The target is pyridoxamine 5'-phosphate oxidase from Nocardioides: MSVVVDLADLPDRLAEYDRGYLLTSRDGLVKAVSVRAVPADGVLRVPTPGRGSVANVGAHPPVTLLFPPLANPGMTLLVDGTAVADGDDVVITPTGAVLHKPVS

The starting antibody Fv (each chain numbered sequentially, with H: for heavy, L: for light and no prefix for target residues): VH: QVQLVQSGAEVKKPGSSVKVSCKASGYTFRRHAIHWVRQAPGQGLEWMGIIYIRVDAAYYNQRFKGRVTITADESTSTAYMELSSLRSEDTAVYYCARGEWGLFAIVYWGQGTLVTVSS VL: DIVMTQTPLSLSVTPGQPASISCRSSQSLLNSKDNNRLHWYLQKPGQSPQLLIYKASNRASGVPDRFSGSGSGTDFTLKISRVEAEDVGVYYCMQSLQTPYTFGQGTKLEIK

Predicted starting complex, target first:
């Protein structure tokens, strides 16, 4: 079960979460790395997710951020976006977001 | 009614430092980044850096790295920009500014702080 | 750094006449379809800059409809359909695609 999150509300929703995962891909292979994401000015900045993630973003800009719930019961926040590299960081323009109910 | 109110004008000697404050109100301080932008007399706008307050992380225009420090104090909702080893070409109006979510742009500007560096 | 180049650097315009300002970037500012990270600001004499246009073509709140923005990628234009006395000041384009964010040199608009 998924509930759509209005992108205008995304900074407030992100404040309910802590660490998450940046999911990038290249050549059909997915890389997941533990990250924090900082909302500002319409983008999500992911500080230094690692060279592999930065390289993947350069090859394939579509990405997803996944934030597990901090407590039970809780919802996972999934944010899809288009990413670019900015030095060692990844900067994501969100394109969609949902709250996903974890299976019980 | 987002407001950014800056500290008053300063006159400084070459080689000294200046610290400009920016008091924010009308919004949740830690949820938005603060930019710093300067403007020399009769010149254009120059982006100096940004602080992401929630994570206490600052990023700088490399032209100022080593001389500029951007910080914030959440308890007073105040951001600071400190510029060291001042030179005459650092004479400028210094602005703090805040963006708006979804616009990808700087939107709210402080009133500016004139810093004059002279012997 | 992304270099932003404005032309002209100054304009003198009779009230009621149109004005046009060009901004060219050294690389594309298009992040995704219709999401150009190019913005226009007006700095009136003695004032802080104010946002006019964001994402190339969207007017900020409170900005009169005589202001419009167009362009995509590397070439952008700000137009004022009928210049008024209150439009005097310096106009800047600015990119927010990658750090450091950069401004054009400015275009000074004066009323004749």
């Amino acid at each position: 079960m998924s509930v759509v999150v209005d992108l205008a509300d995304l900074p407030d929703r992100l404040a309910e979460y802590d660490r998450g995962y940046l999911l990038t891909s290249r050549d059909g292979l997915v890389k997941a790395v533990s990250v924090r994401a900082v909302p500002a000015d319409g983008v999500l900045r992911v500080p230094t997710p690692g060279r592999g993630s930065v390289a993947n973003v350069g090859a394939h800009p579509p990405v997803t951020l996944l934030f597990p719930p901090l407590a039970n019961p809780g919802m996972t926040l999934l944010v899809d976006g288009t990413a670019v590299a900015d030095g060692d960081d990844v900067v994501i323009t969100p394109t969609g977001a949902v709250l996903h109910k974890p299976v019980s | 009614q987002v407001q950014l109110v800056q500290s008053g004008a300063e006159v400084k000697k070459p080689g000294s430092s200046v610290k400009v404050s920016c008091k924010a109100s009308g919004y949740t301080f830690r949820r938005h980044a603060i930019h710093w932008v300067r403007q020399a007399p009769g010149q254009g706008l120059e982006w100096m850096g940004i602080i992401y307050i929630r994570v206490d992380a600052a990023y700088y225009n490399q032209r100022f790295k080593g001389r500029v420090t951007i910080t914030a104090d959440e308890s007073t909702s105040t951001a600071y920009m400190e510029l060291s080893s001042l030179r005459s070409e650092d004479t400028a109006v210094y602005y703090c500014a805040r963006g708006e979510w979804g616009l990808f742009a700087i939107v709210y500007w402080g009133q500016g702080t004139l810093v004059t560096v002279s012997s | 750094d992304i270099v932003m180049t404005q032309t002209p650097l100054s304009l003198s315009v009779t009230p009621g006449q149109p004005a046009s300002i060009s901004c060219r970037s050294s690389q594309s500012l298009l992040n995704s379809k219709d999401n150009n990270r190019l913005h226009w600001y007006l700095q009136k004499p003695g004032q802080s800059p104010q946002l006019l246009i964001y994402k190339a073509s969207n007017r900020a709140s409170g900005v009169p409809d005589r202001f419009s923005g167009s362009g995509s990628g590397t070439d952008f234009t700000l137009k004022i359909s009928r210049v008024e006395a209150e439009d005097v000041g310096v106009y800047y384009c600015m990119q927010s695609l990658q750090t450091p964010y950069t401004f054009g040199q400015g275009t000074k608009l004066e009323i004749k």

All structures and binding effects here are inferred by computation rather than measured.

With H:Y52->E and H:F104->S, predicted affinity falls far below that of the starting design, our baseline. H:Y52, in CDR-H2, lies against V38, A40 and R45 and hydrogen-bonds to R45. H:F104, in CDR-H3, covers G42, V43 and T93 and makes a backbone hydrogen bond with D41. Both rings give way to smaller polar groups, and the variant cannot be placed reliably on the target, so neither mutation can be singled out.

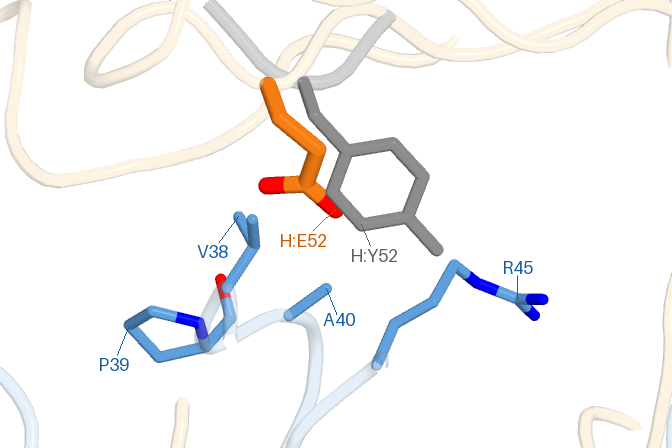
H:Y52->E near V38, P39, A40 and R45, with the old side chain gray, the new one orange and target residues blue. Only one of the repeated predictions is pictured each time, with dashes for its possible hydrogen bonds; only those that persist from model to model count as bonds in the text.

H:E100->T with H:F104->G leaves the modelled hold on the target much tighter. Position H:100 only grazes D41 and G42 before and after. Glycine gives up the phenylalanine's packing and backbone bond, while L:R37 in CDR-L1 trades its hydrogen bond to T93 for one to the D41 backbone. Removing the ring may give that arginine access to the target loop. Both mutations enter the baseline.

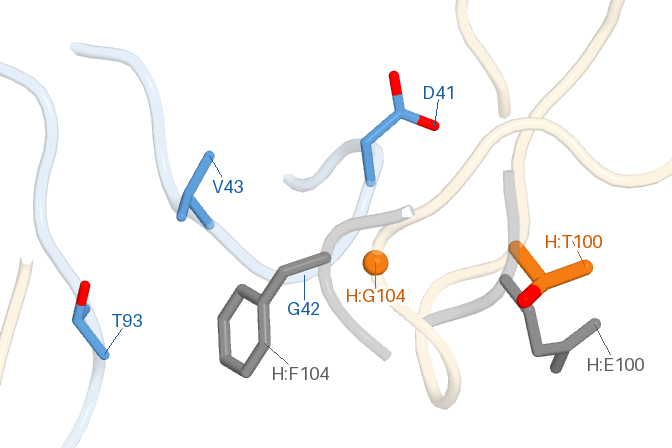
H:F104->G and H:E100->T beside D41, G42, V43 and T93.

The reversal H:G104->F, on its own, makes a much worse predicted binder. Phenylalanine regains its old contacts, and L:R37 loses its bond to D41. Since H:T100 stays, this isolates the preference for glycine at H:104. Room beside the loop seems to be worth more than the ring's packing.

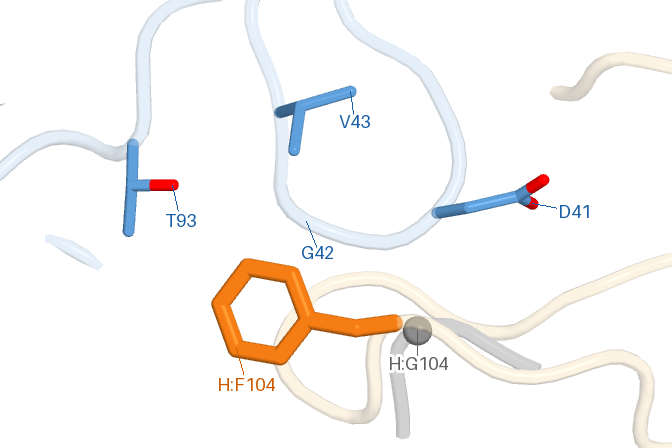
H:G104->F beside D41, G42, V43 and T93.

If the binder takes H:Y59->I and L:R37->V, the complex is expected to form far less readily. H:Y59, in CDR-H2, rests against R45 and D89 and hydrogen-bonds to D89, while L:R37 bonds to the D41 backbone. No dependable binding geometry emerges. Neither aliphatic replacement can make a side-chain hydrogen bond, so either loss could be responsible.

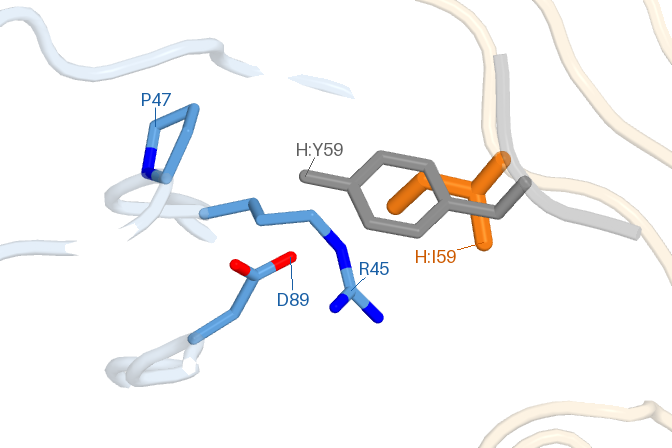
H:Y59->I with R45, P47 and D89.

For H:G99->L plus H:G104->R, computed affinity drops steeply from the baseline. Both CDR-H3 glycines sit at the edge of contact with D41, and the variant has no convincing placement. Arginine near an aspartate looks attractive, but large side chains at these positions probably crowd the loop.

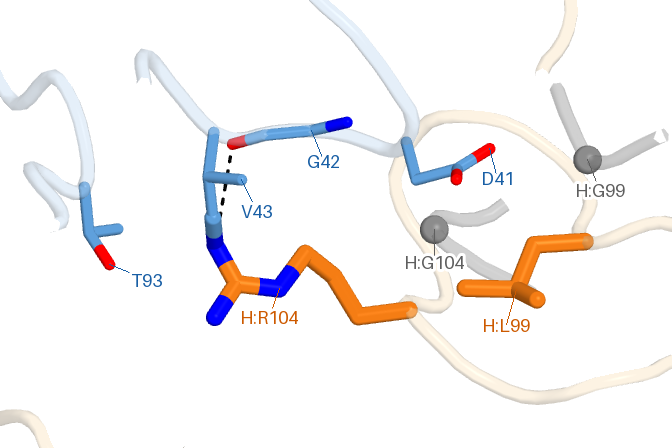
H:G104->R and H:G99->L around D41, G42, V43 and T93.

H:H35->K with H:V55->M loosens the predicted grip. In CDR-H1, lysine turns the histidine's hydrogen bond to D41 into a salt bridge. In CDR-H2, methionine keeps V38 but exchanges R36 for P47, and elsewhere H:W101 gains a backbone bond with G42. These contacts look reasonable and do not explain the decline.

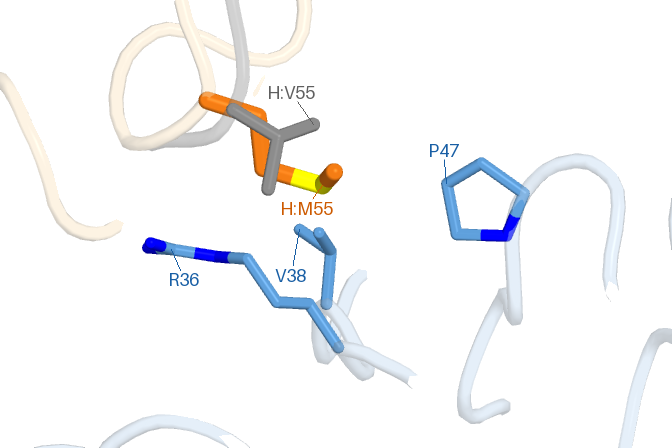
H:V55->M among R36, V38 and P47.

H:Y52->D and H:R54->L together give a far worse binder in the model. The tyrosine's contacts with V38, A40 and R45 disappear, as do the arginine's hydrogen bonds to the backbone of L14 and Y17. The antibody sits differently, with H:D52 forming a salt bridge to R13 and H:L54 touching V3. This suggests that the original CDR-H2 pair helps set the orientation.

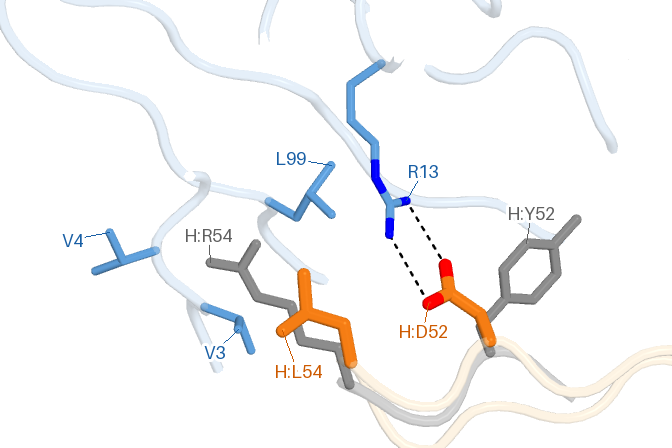
H:R54->L and H:Y52->D near V3, V4, R13 and L99, with the old binder superimposed on the new pose.

With H:A57->L, the complex is predicted to form much more readily. Alanine at this CDR-H2 position has no consistent partner, whereas leucine reaches P47. The longer nonpolar side chain likely buries part of the proline ring, extending the surface that its neighbors already cover. H:L57 joins the baseline.

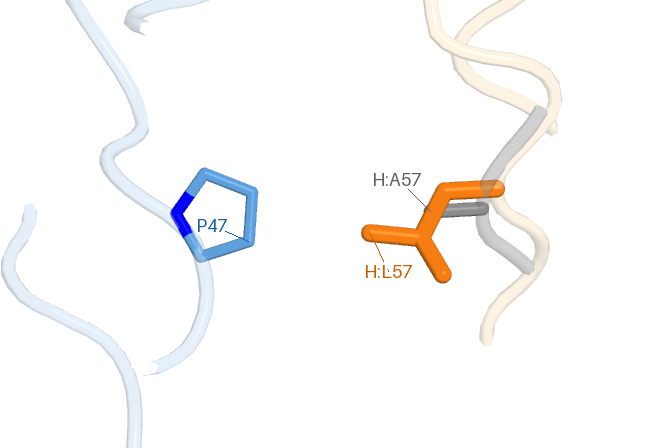
H:A57->L next to P47.

Combining H:L57->W with H:Y59->K sends predicted affinity sharply down. This replaces both the leucine on P47 and the tyrosine on R45 and D89, and the model finds no trustworthy arrangement. Tryptophan may be too bulky, and lysine, though it could pair with D89, would bring positive charge close to R45.

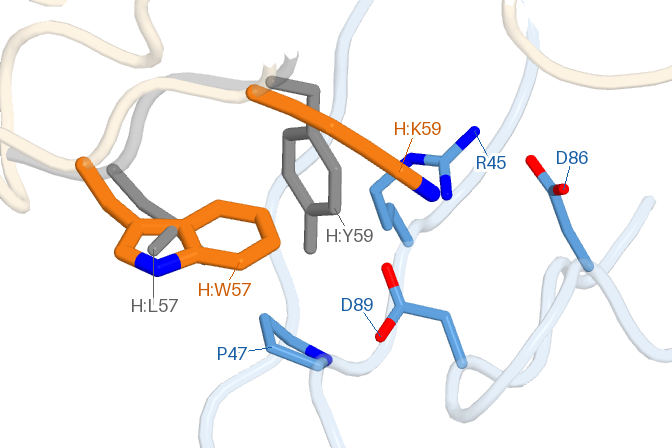
H:Y59->K and H:L57->W, overlaid on the baseline pose, with R45, P47, D86 and D89.

H:Y59->H with H:G104->H leaves the computed hold far looser, and the binding mode is uncertain. Histidine keeps a ring at H:59 but lacks the tyrosine hydroxyl that presumably reaches D89. At H:104 it puts a ring back beside D41 and G42, where phenylalanine is already disfavored.

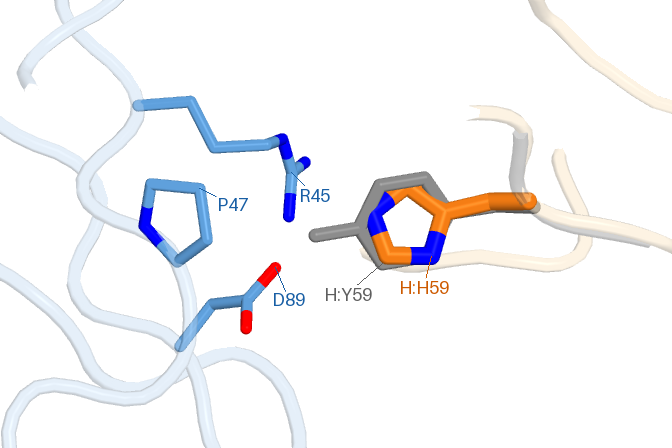
H:Y59->H, overlaid on the baseline pose, with R45, P47 and D89.

H:Y59->R plus H:T100->F yields a much poorer predicted binder. Arginine retains none of the tyrosine's contacts with R45 and D89, and phenylalanine loses even the threonine's light touch on D41 and G42. Neither finds a stable new partner. Repulsion from R45 and crowding in CDR-H3 are both plausible causes.

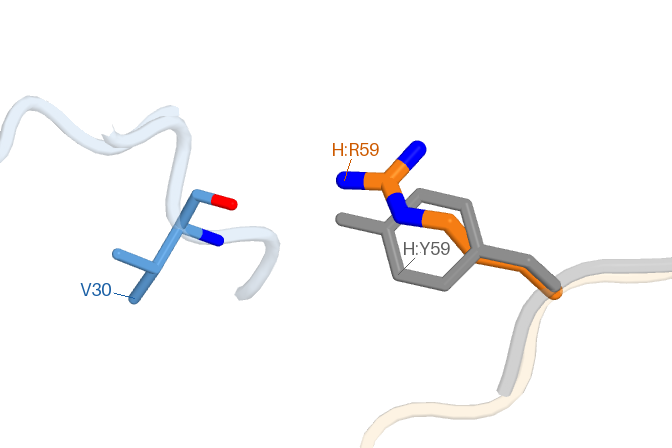
H:Y59->R and V30, with the old binder superimposed on the new pose.

Given H:Y52->D and H:R54->G, the complex is expected to assemble far less easily. The ring against V38, A40 and R45 is removed, along with the arginine that bonds to the Y17 backbone, and no clear placement results. Every variant with an acid at H:52 fares badly, consistent with a partly nonpolar patch, although each carries a second mutation.

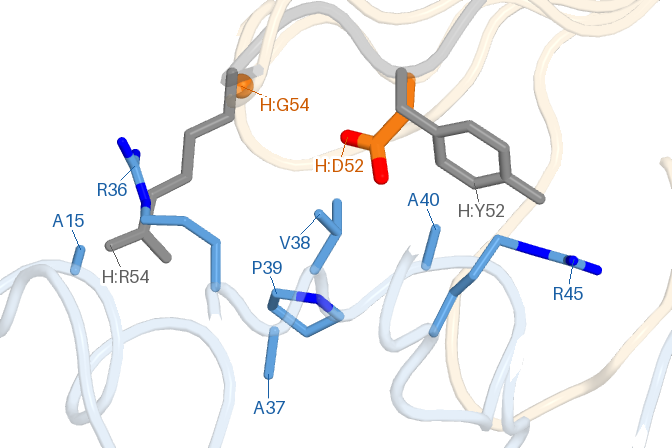
H:Y52->D and H:R54->G, overlaid on the baseline pose, with A15, R36 through A40, and R45.

For H:V55->T with H:G104->S, modelled affinity declines from the baseline. Threonine is shaped like valine but is more polar, and the packing against V38 fades to a graze. Serine, like glycine, hardly meets D41 and G42, while H:R54 loses its bond to Y17. The visible losses are in CDR-H2, but the serine may contribute too.

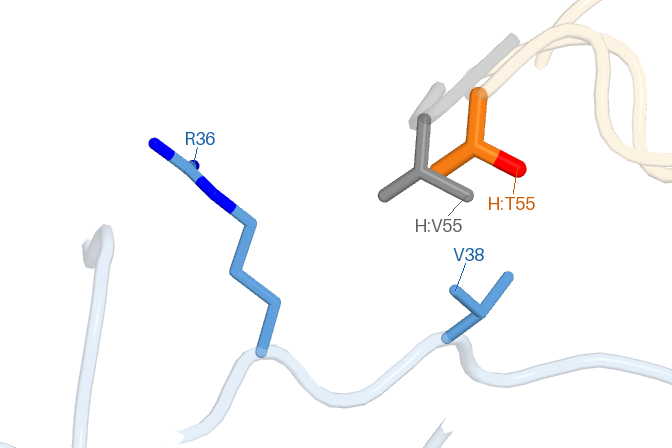
H:V55->T beside R36 and V38.

H:G102->I with L:N31->I tightens the predicted hold. In CDR-H3, isoleucine reaches A8 on the target helix, where glycine has no lasting contact. In CDR-L1, the asparagine's hydrogen bond to T93 gives way to packing against V84. Both add nonpolar contact, which probably outweighs the lost bond, though their shares cannot be separated. Both are carried into the baseline.

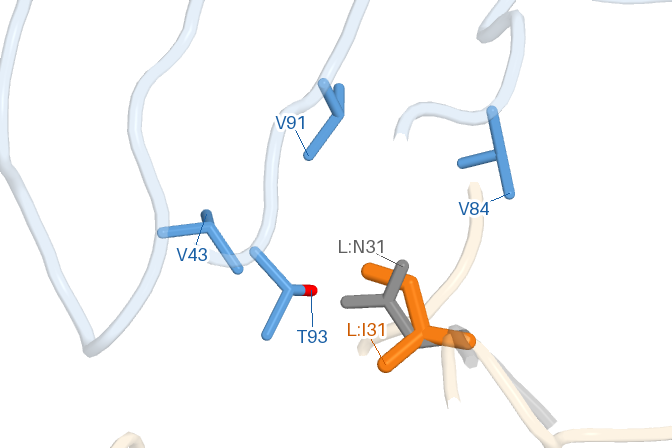
L:N31->I with V43, V84, V91 and T93.

H:W101->R alone is predicted to make a far worse binder. This CDR-H3 tryptophan nestles among A8, L10, P11, P39, A40, G42, V43, L44 and P94 and hydrogen-bonds to the L7 backbone. With arginine, the antibody has no well-defined position. Arginine can donate hydrogen bonds, but its charged, flexible side chain presumably cannot replace a broad ring in so hydrophobic a pocket.

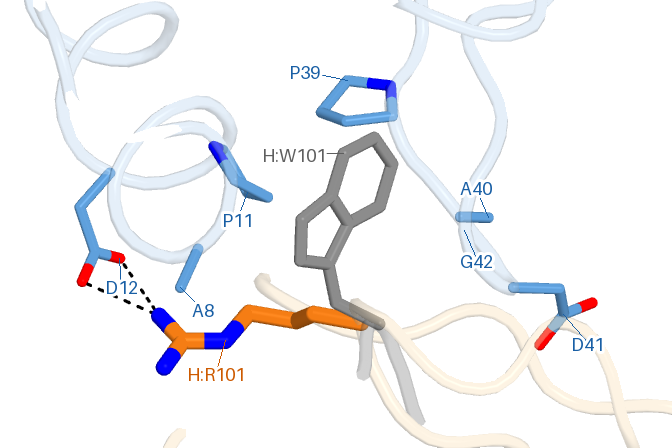
H:W101->R among A8, P11, D12 and P39 through G42.

With H:G104->A and L:A60->F, the complex is computed to form less readily. Alanine brushes D41 and G42 just as glycine does, and L:60, in CDR-L2, makes no regular target contact with either side chain. The contacts offer no explanation. A cost for even a methyl group at H:104 would fit the other variants there, but an indirect effect of L:F60 remains possible.

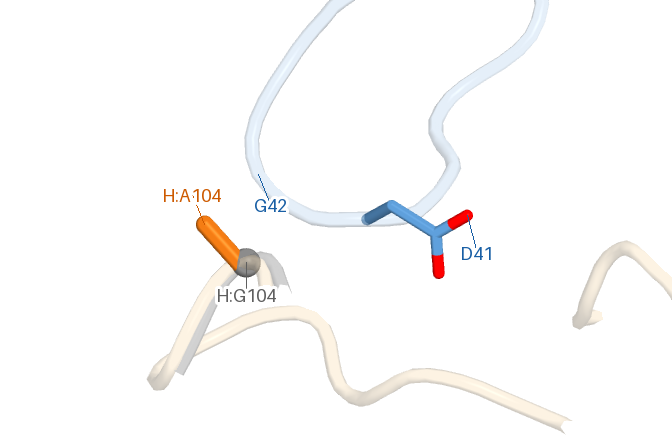
H:G104->A beside D41 and G42.

The best design overall carries H:A57->L, H:E100->T, H:G102->I, H:F104->G and L:N31->I. It has a confidently modelled interface and is predicted to bind far better than the start: VH: QVQLVQSGAEVKKPGSSVKVSCKASGYTFRRHAIHWVRQAPGQGLEWMGIIYIRVDLAYYNQRFKGRVTITADESTSTAYMELSSLRSEDTAVYYCARGTWILGAIVYWGQGTLVTVSS VL: DIVMTQTPLSLSVTPGQPASISCRSSQSLLISKDNNRLHWYLQKPGQSPQLLIYKASNRASGVPDRFSGSGSGTDFTLKISRVEAEDVGVYYCMQSLQTPYTFGQGTKLEIK

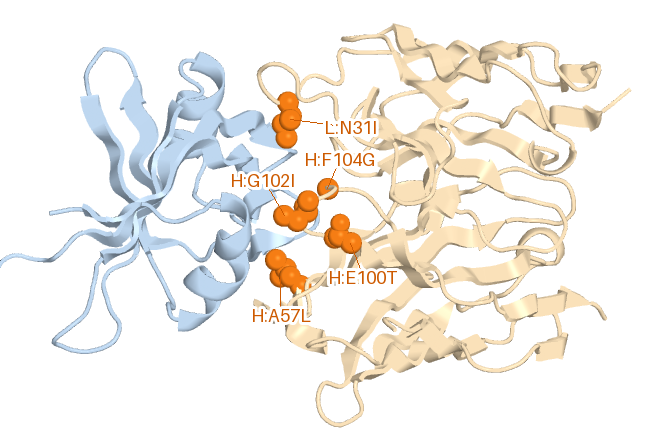
The final complex, with the target pale blue, the binder pale orange and side chains that differ from the start as orange spheres.

For this target, the predictions favor tryptophan at H:101, filling the hydrophobic pocket between the helix and the P39 to L44 stretch. They also favor glycine at H:104, which appears to leave room for L:R37 to reach the D41 backbone, and leucine at H:57 against P47. These preferences have the clearest support, since each is tested by a single mutation.

Paired mutations point to tyrosines at H:52 and H:59 around R45, arginine at H:54 for backbone hydrogen bonds, valine at H:55 on V38, histidine at H:35 on D41, and isoleucines at H:102 and L:31 against A8 and V84. The final model also pairs H:R31 with D12, L:T99 with D86 and L:Y101 with R45, although no variant tests these.

The predictions argue against a charge in the tryptophan pocket, acids at H:52, replacing the tyrosine at H:59, and bulk at H:99 or H:104. They favor adding nonpolar contact where the target offers a nonpolar partner, while leaving space around D41 and G42.